# Designing an antibody Fv against a Streptomyces DUF6415 protein

The target is a DUF6415 family natural product biosynthesis protein from an unclassified Streptomyces, possibly a single domain of it.

Target sequence: MLGLLRRWAWTALDSEAVLDDVATALDGMTPSEEAIGTFVRRLRGHLMQLVDIAVSTRVRQKSAYADILIQQARALRAEEMPGGHHRGVPHLRRTAWFVSELLDQLVALGSIEGAA

Starting Fv: VH: EVQLVESGGNLVQPGGSLRLSCEVSGFDLDVYDMSWVRQAPGQGLEWLSIISLAGLTAYAESVKDRFTISRPDSKNTLYLQMNSLRAEDTGTYFCARIDRIFIRQFDVWGQGTTVTVSS VL: DIQMTQSPSSLSASVGDRVTITCQASQDASYRLNWYQQKPGKAPKLLIYGVSNLHTGVSSKFSGSGSGTHFTLTISSLQPEDIATYYCQQGDGLTSSFGGGTKVEIK

Folding the sequences together gives this model.
């Protein structure tokens, strides 16, 4: 029952969209100045959704690395949105990296069903 | 084309220091995680260190507190600073690129640089 | 650190033989298990990532399988160009571990 509830809770996560956004952010292409803010907000949203899943499935108690990622995710979310292109692109890529790493931990620990 | 070229391998005495370099071309170093892996003569592969694009680092216990991985801004070069070298640090040192999504596979390797620690 | 145990440490087989190499992890490897080929005097080369996915350009004679702590690499028909040492590798957070390697030779 609990395992089914955990899987049901995360099925509202669009894991394909999360992976697509991560791949786009890390592809080495630089998004336009207009697109950066929207893209950063979307990735931050993914990140916090993954934090919610991690907390609800007690991942912090299972993995010290996941606990570090959650702490870093919360610190990143508390940062001001970067102004302009120069600070925006590094912030975008760092946000995408934490999304990717936390997603990977949740899949590895059975909190989210894995995609290959 | 994607290429990794290690350099800086040398003969050093126990207790000495050495800095290895890995020059990259054909990709942007700043969007990949990178690792160092070594291989003692006639032996297997040993993972040593990682630096993530977000700046997080980790080290194998065998080299922790003696080795430092770094990736200075605006350079296409990865470094490994090796201090307090020991005979068991003798081997070929590879840098490797980690694929960007999830699995921690080393998808691109350099040819290696040889370090010999001997009195 | 995770310990990876490969077996056998070496093997000798005839051309055309099916070869199986095993890798045992000290902890659940999940899907983060990869296989590499290293020919004498060369850098390692990625063969299989995520247990069973062929890396670009790798022959389909190689296949990977397994789950949990037990994984296998299979070479369906051994050829002279497959003489190499094969390594498994697991990622765990930021860290990685390699198996001890399996040296494959032809009789």

The site is almost entirely helical, spanning target Leu19 to Asp27, Tyr65, and Arg93 to Gly110. Binder residues are marked HC (heavy chain) or LC (light chain), numbered sequentially along each chain; unmarked residues are the target's. All structures and effects of sequence changes are computed, not measured. Each design is compared with the parent sequence, the best one so far.

## Design 1

HC Gln105→Pro leaves predicted binding about the same. Neither side chain at this CDR-H3 position makes steady contact with the target. HC Asp33 no longer sits near the like-charged Glu101, with no evident benefit, and the parent sequence stays.

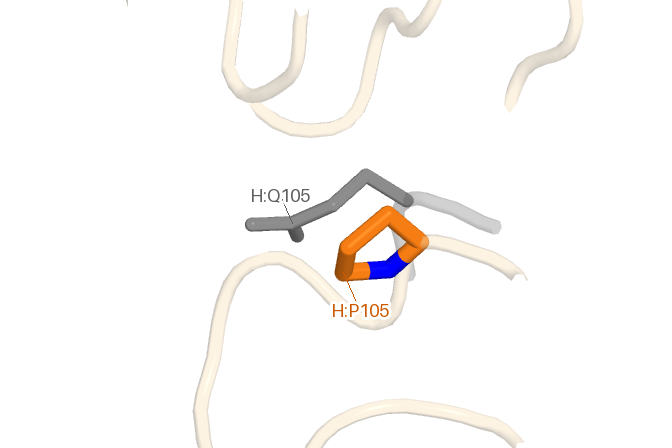
HC Gln105→Pro has no target residue close enough to draw; close-ups show old side chains in gray, new ones in orange and target residues in blue. Each close-up shows one of several predicted models, with close polar atoms joined by dashes; only those that persist from model to model count as bonds in the text.

## Design 2

The complex with the HC Ser52→Asn/Leu53→Tyr/Arg100→Tyr and LC Leu94→Met variant is predicted to be far weaker than the parent's. In the parent, HC Ser52, HC Leu53 and LC Leu94 surround Trp97, while HC Arg100 hydrogen-bonds to the Leu26 backbone. Larger side chains may crowd the tryptophan, but the variant cannot be placed reliably, so its contacts are unknown.

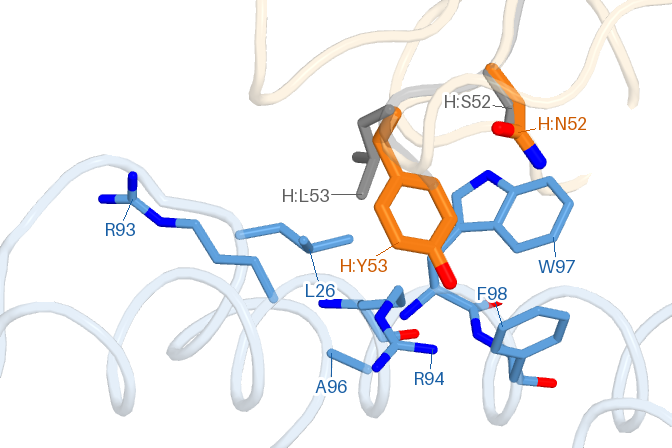
HC Leu53→Tyr/Ser52→Asn, overlaid on the parent's pose, near target Arg93, Arg94 and Trp97.

## Design 3

Predicted binding for HC Leu53→Met/Leu56→Ile/Arg100→Ser with LC Tyr31→His is far below the parent's. Both CDR-H2 leucines originally rest against Trp97, and LC Tyr31 hydrogen-bonds to Asp104. Serine and histidine may be too short to keep the bonds to Leu26 and Asp104, though no dependable structure emerges to show it.

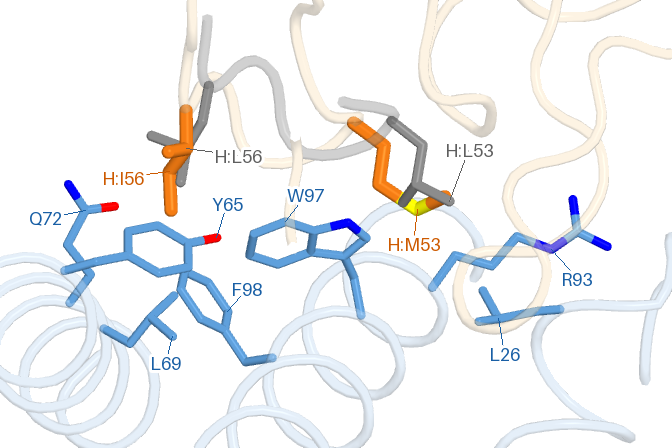
HC Leu53→Met/Leu56→Ile near target Tyr65, Trp97 and Phe98.

## Design 4

With HC Asp33→Pro/Leu53→Tyr and LC Tyr31→Phe/Leu94→Glu, the binder is expected to fall far short of the parent. Proline lacks the carboxylate of HC Asp33, which hydrogen-bonds to Trp97, and phenylalanine lacks the hydroxyl of LC Tyr31. Glutamate puts a charge where LC Leu94 meets the rings of Tyr65 and Trp97. Any of these could contribute, and the binding mode is unresolved.

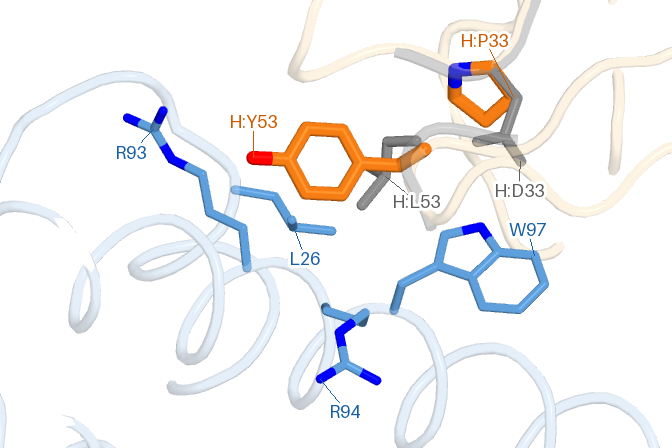
HC Leu53→Tyr/Asp33→Pro, overlaid on the parent's pose, near target Arg93 and Trp97.

## Design 5

HC Ser52→Ile/Leu53→Phe/Arg100→Ile with LC Leu94→Ile makes predicted binding much worse, with no trustworthy placement. Although the replacements are all hydrophobic, their branching or bulk may fit poorly around Trp97. Isoleucine also cannot offer the Leu26 backbone a side-chain hydrogen bond.

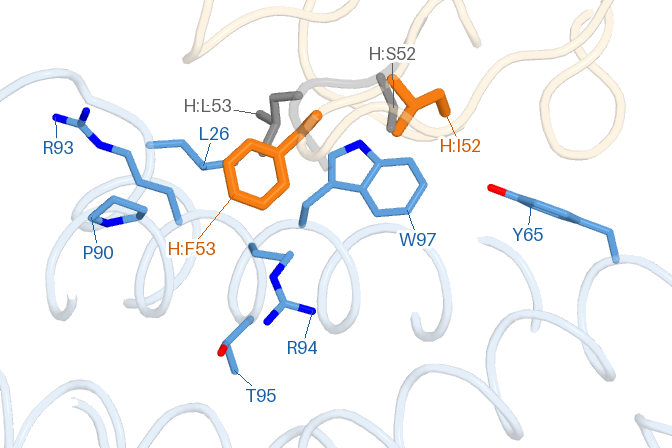
HC Leu53→Phe/Ser52→Ile, overlaid on the parent's pose, near target Arg93, Arg94 and Trp97.

## Design 6

The LC Ser30→Arg variant is predicted to bind more tightly than the parent. The CDR-L1 serine has no steady contact, whereas arginine forms a salt bridge with Asp104 and lies against Ala108. Its length and charge plausibly suit this end of the helix. HC Asp30 also pairs with Arg93, while LC Tyr31 loses its contacts with Val107 and the Asp104 backbone. This design becomes the parent sequence.

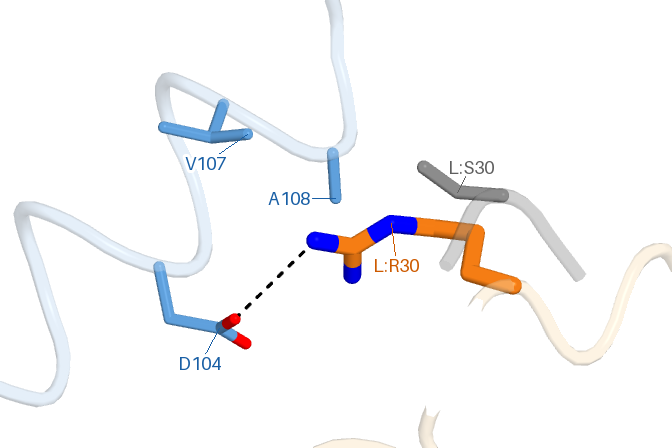
LC Ser30→Arg near target Asp104, Val107 and Ala108.

## Design 7

For HC Ser52→Thr/Ala54→Glu/Arg104→Phe with LC Arg32→Gln, computed binding is far lower than the parent's. The lost arginines form salt bridges with Glu101 and, for LC Arg32, also Asp104. Neutral replacements cannot do this, and glutamate may be too large for HC Ala54's place among Arg94, Trp97 and Phe98. The variant's own contacts are uncertain.

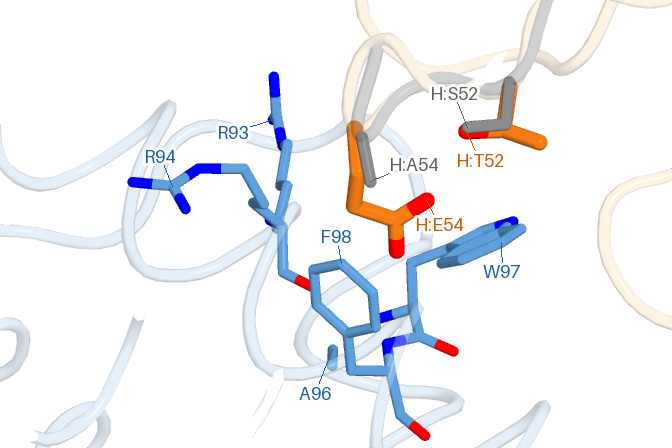
HC Ala54→Glu/Ser52→Thr, overlaid on the parent's pose, near target Arg94, Trp97 and Phe98.

## Design 8

A binder carrying HC Val31→Ile/Asp33→Glu/Leu53→Gln and LC Arg30→Phe is expected to trail the parent badly. HC Val31 originally touches Arg93, and HC Asp33 and HC Leu53 meet Trp97. A longer acid and a polar glutamine may disturb that fit, while phenylalanine cannot pair with Asp104. No reliable complex is available to separate these possibilities.

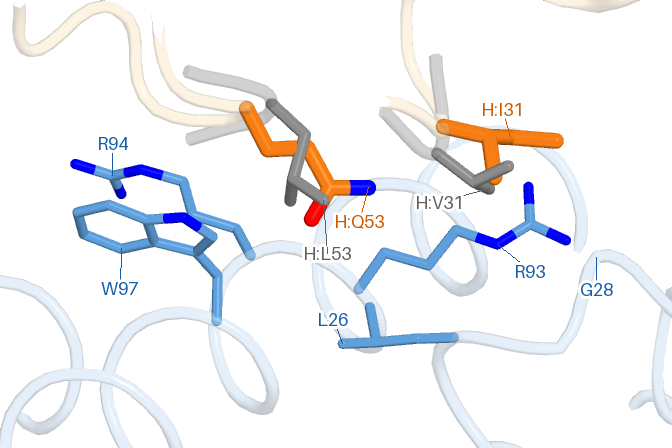
HC Leu53→Gln/Val31→Ile near target Arg93, Arg94 and Trp97.

## Design 9

HC Leu53→Phe/Ala54→Ser/Leu56→Arg/Arg100→Lys sharply weakens predicted binding and leaves the pose unsettled. HC Leu56 lies against Gln72, Trp97 and Phe98 in the parent, a largely aromatic setting that may disfavor a charge. Lysine preserves the charge of HC Arg100 beside Leu26, but the accompanying replacements prevent judging it alone.

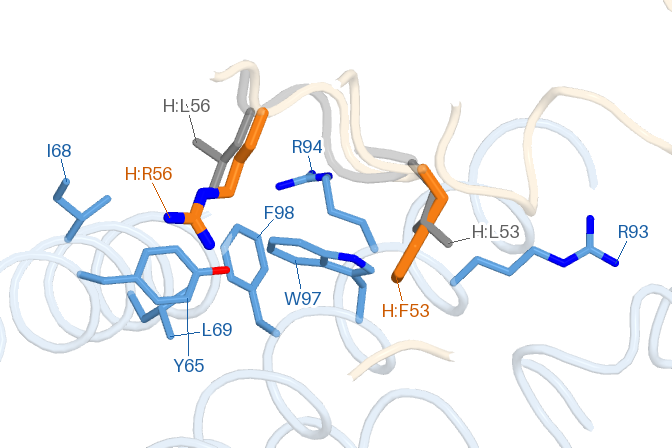
HC Leu53→Phe/Leu56→Arg, overlaid on the parent's pose, near target Tyr65, Trp97 and Phe98.

## Design 10

The complex with HC Ser52→Asp/Arg100→Ala and LC Arg30→Lys/Tyr31→Gly is modelled as much looser than the parent's, with no clear orientation. Alanine and glycine remove side chains that reach Leu26 and Asp104, and aspartate adds charge beside Trp97. Lysine could still pair with Asp104, but evidently does not rescue the combination.

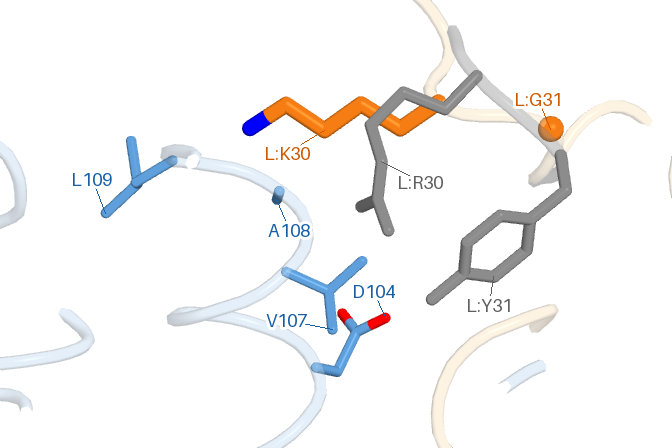
LC Arg30→Lys/Tyr31→Gly, overlaid on the parent's pose, near target Asp104, Val107 and Ala108.

## Design 11

Predicted binding for HC Ile101→Val is level with the parent's. The CDR-H3 isoleucine has no steady contact, and valine only grazes Trp97, Ser100 and Glu101, while HC Ala54 loses touch with Arg94. Such small shifts seem to matter little, and the parent sequence stays.

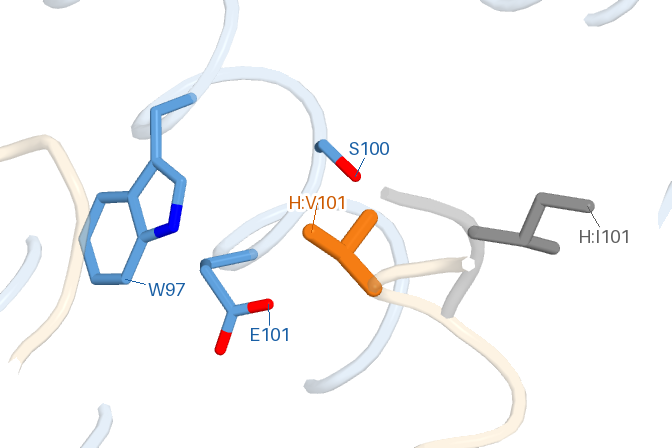
HC Ile101→Val near target Trp97, Ser100 and Glu101.

## Design 12

With HC Asp28→Val/Asp33→Glu/Ser52→Arg and LC Leu94→Ile, the binder is expected to underperform the parent by a wide margin. Valine cannot keep HC Asp28's salt bridge with Arg93. The other replacements all border Trp97, where arginine needs far more room than serine. Crowding is plausible, but the structure is too uncertain to confirm it.

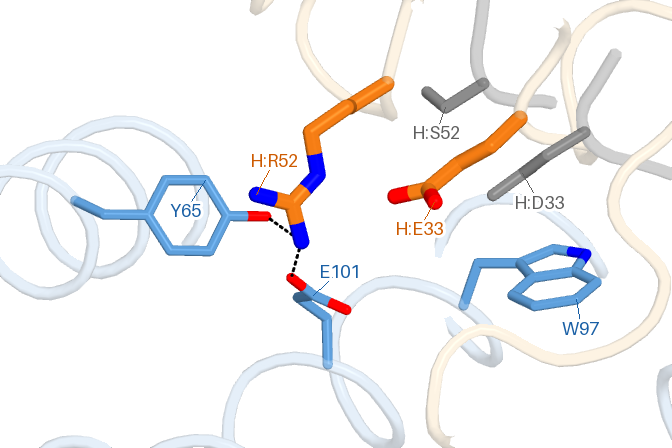
HC Ser52→Arg/Asp33→Glu near target Tyr65, Trp97 and Glu101.

## Design 13

HC Asp30→Gln/Ala54→Met with LC Arg30→Phe/Tyr31→Lys makes predicted binding far worse, again without a credible pose. The set removes the charges that pair HC Asp30 with Arg93 and LC Arg30 with Asp104, along with the hydrogen-bonding LC Tyr31. Methionine may also overfill the alanine's space beside Trp97 and Phe98.

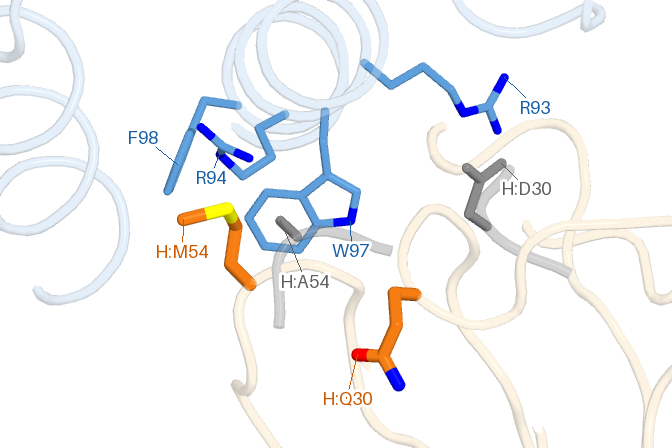
HC Ala54→Met/Asp30→Gln near target Arg93, Trp97 and Phe98.

## Design 14

The HC Ile98→Leu/Ile101→Val/Arg104→Lys and LC Gly91→Tyr variant is predicted to bind more tightly than the parent. The pose shifts, bringing HC Val101 against Ala23. HC Lys104 keeps the salt bridge with Glu101, LC Tyr91 brushes Asp104, and HC Leu98 makes no steady contact.

LC Arg30 trades its Asp104 salt bridge for a hydrogen bond to the Ala108 backbone, and LC Tyr31 regains the Asp104 backbone. HC Asp28 and HC Asp30 let go of Arg93, so those pairings appear dispensable. Valine alone changes little in design 11, suggesting that the gain needs one or more of the other replacements. This design becomes the parent sequence.

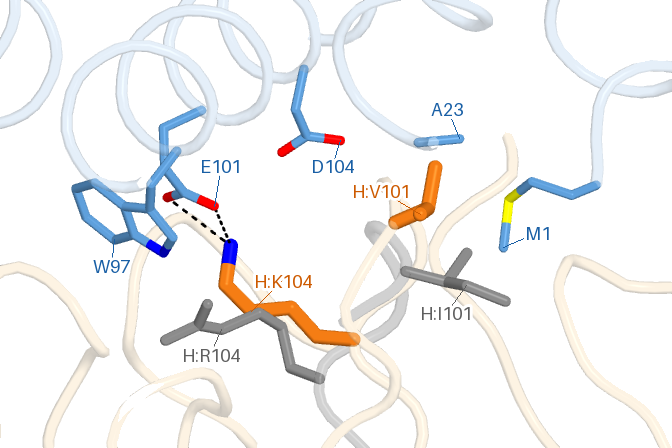
HC Arg104→Lys/Ile101→Val near target Ala23, Glu101 and Asp104.

## Design 15

For HC Arg100→Thr/Phe102→Trp with LC Arg32→Met/Asn53→Pro, binding is predicted to be weaker than the parent's. Threonine only skims Leu26 and Ser100, giving up arginine's hydrogen bonds to the Leu26 and Asp27 backbones. Methionine loses the Asp104 salt bridge, HC Val101 leaves Ala23, and LC position 53 stays out of contact.

HC Trp102 extends phenylalanine's contact with Leu19 and Leu103 to Asp104 and Val107. LC Arg30 pairs with Asp104 again, and LC Tyr91 hydrogen-bonds to Glu101. These gains apparently fail to offset the losses, and the parent sequence stays.

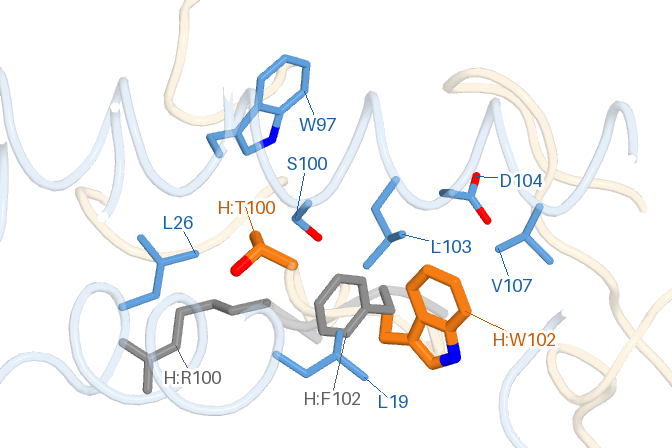
HC Phe102→Trp/Arg100→Thr near target Leu19, Leu26, Leu103 and Val107.

## Design 16

With HC Leu29→Ile/Asp99→Phe/Val101→Leu and LC Ser96→Gln, the binder is expected to outbind the parent. HC Leu101 reaches Val22 as well as Ala23, plausibly covering that hydrophobic surface better, and HC Leu53 gains contact with Arg93. The other replaced positions make no steady target contact before or after, but could shape the loops, so leucine cannot take sole credit. These replacements are kept.

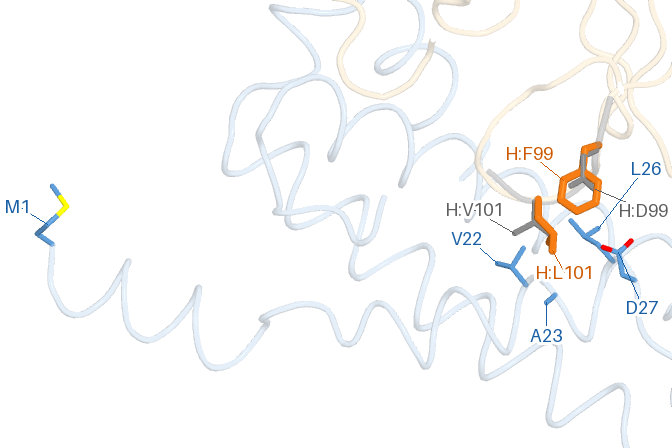
HC Val101→Leu/Asp99→Phe near target Val22, Ala23 and Leu26.

## The resulting Fv

Design 16 is the best overall, with a confidently modelled interface and far better predicted binding than the start. It carries HC Leu29→Ile/Ile98→Leu/Asp99→Phe/Ile101→Leu/Arg104→Lys and LC Ser30→Arg/Gly91→Tyr/Ser96→Gln.

Final sequence: VH: EVQLVESGGNLVQPGGSLRLSCEVSGFDIDVYDMSWVRQAPGQGLEWLSIISLAGLTAYAESVKDRFTISRPDSKNTLYLQMNSLRAEDTGTYFCARLFRLFIKQFDVWGQGTTVTVSS VL: DIQMTQSPSSLSASVGDRVTITCQASQDARYRLNWYQQKPGKAPKLLIYGVSNLHTGVSSKFSGSGSGTHFTLTISSLQPEDIATYYCQQYDGLTQSFGGGTKVEIK

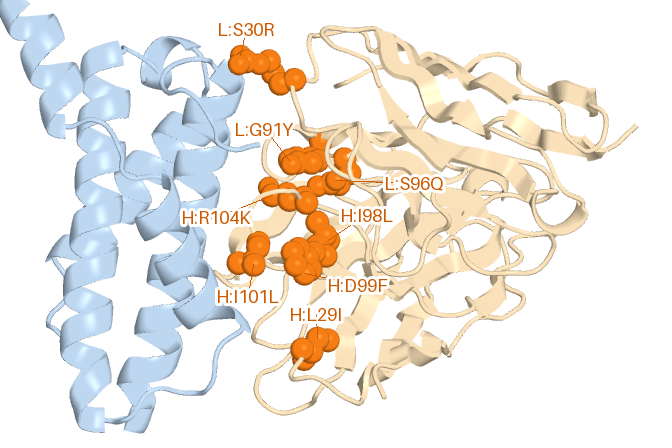
The final complex, with the target pale blue, the binder pale orange and side chains that differ from the start as orange spheres.

## What this target wants from a binder

The predictions favor keeping the original fit around Trp97: a hydrogen bond from HC Asp33, small side chains at HC 52 and 54, and leucines at HC 53, HC 56 and LC 94. In CDR-H3, they favor arginine at HC 100 for Leu26 and Asp27, and a positive charge at HC 104 for Glu101. Hydrophobic contact comes from HC Leu101 on Val22 and Ala23, and HC Phe102 on Leu19, Leu103 and Val107.

In CDR-L1, they favor LC Tyr31 hydrogen-bonded to Asp104, flanked by arginines. LC Arg30 is the only replacement that improves predicted binding in isolation. It ends up bonded to the Val107 and Ala108 backbones, so its value may extend beyond a salt bridge.

The predictions argue against replacing several established contacts at once, especially by adding bulk or charge around Trp97 or removing HC Arg100 or LC Tyr31. Those positions change only in groups, so their individual tolerances remain uncertain. The predicted gains come from designs that change positions with little contact while preserving the chemistry of the existing interface.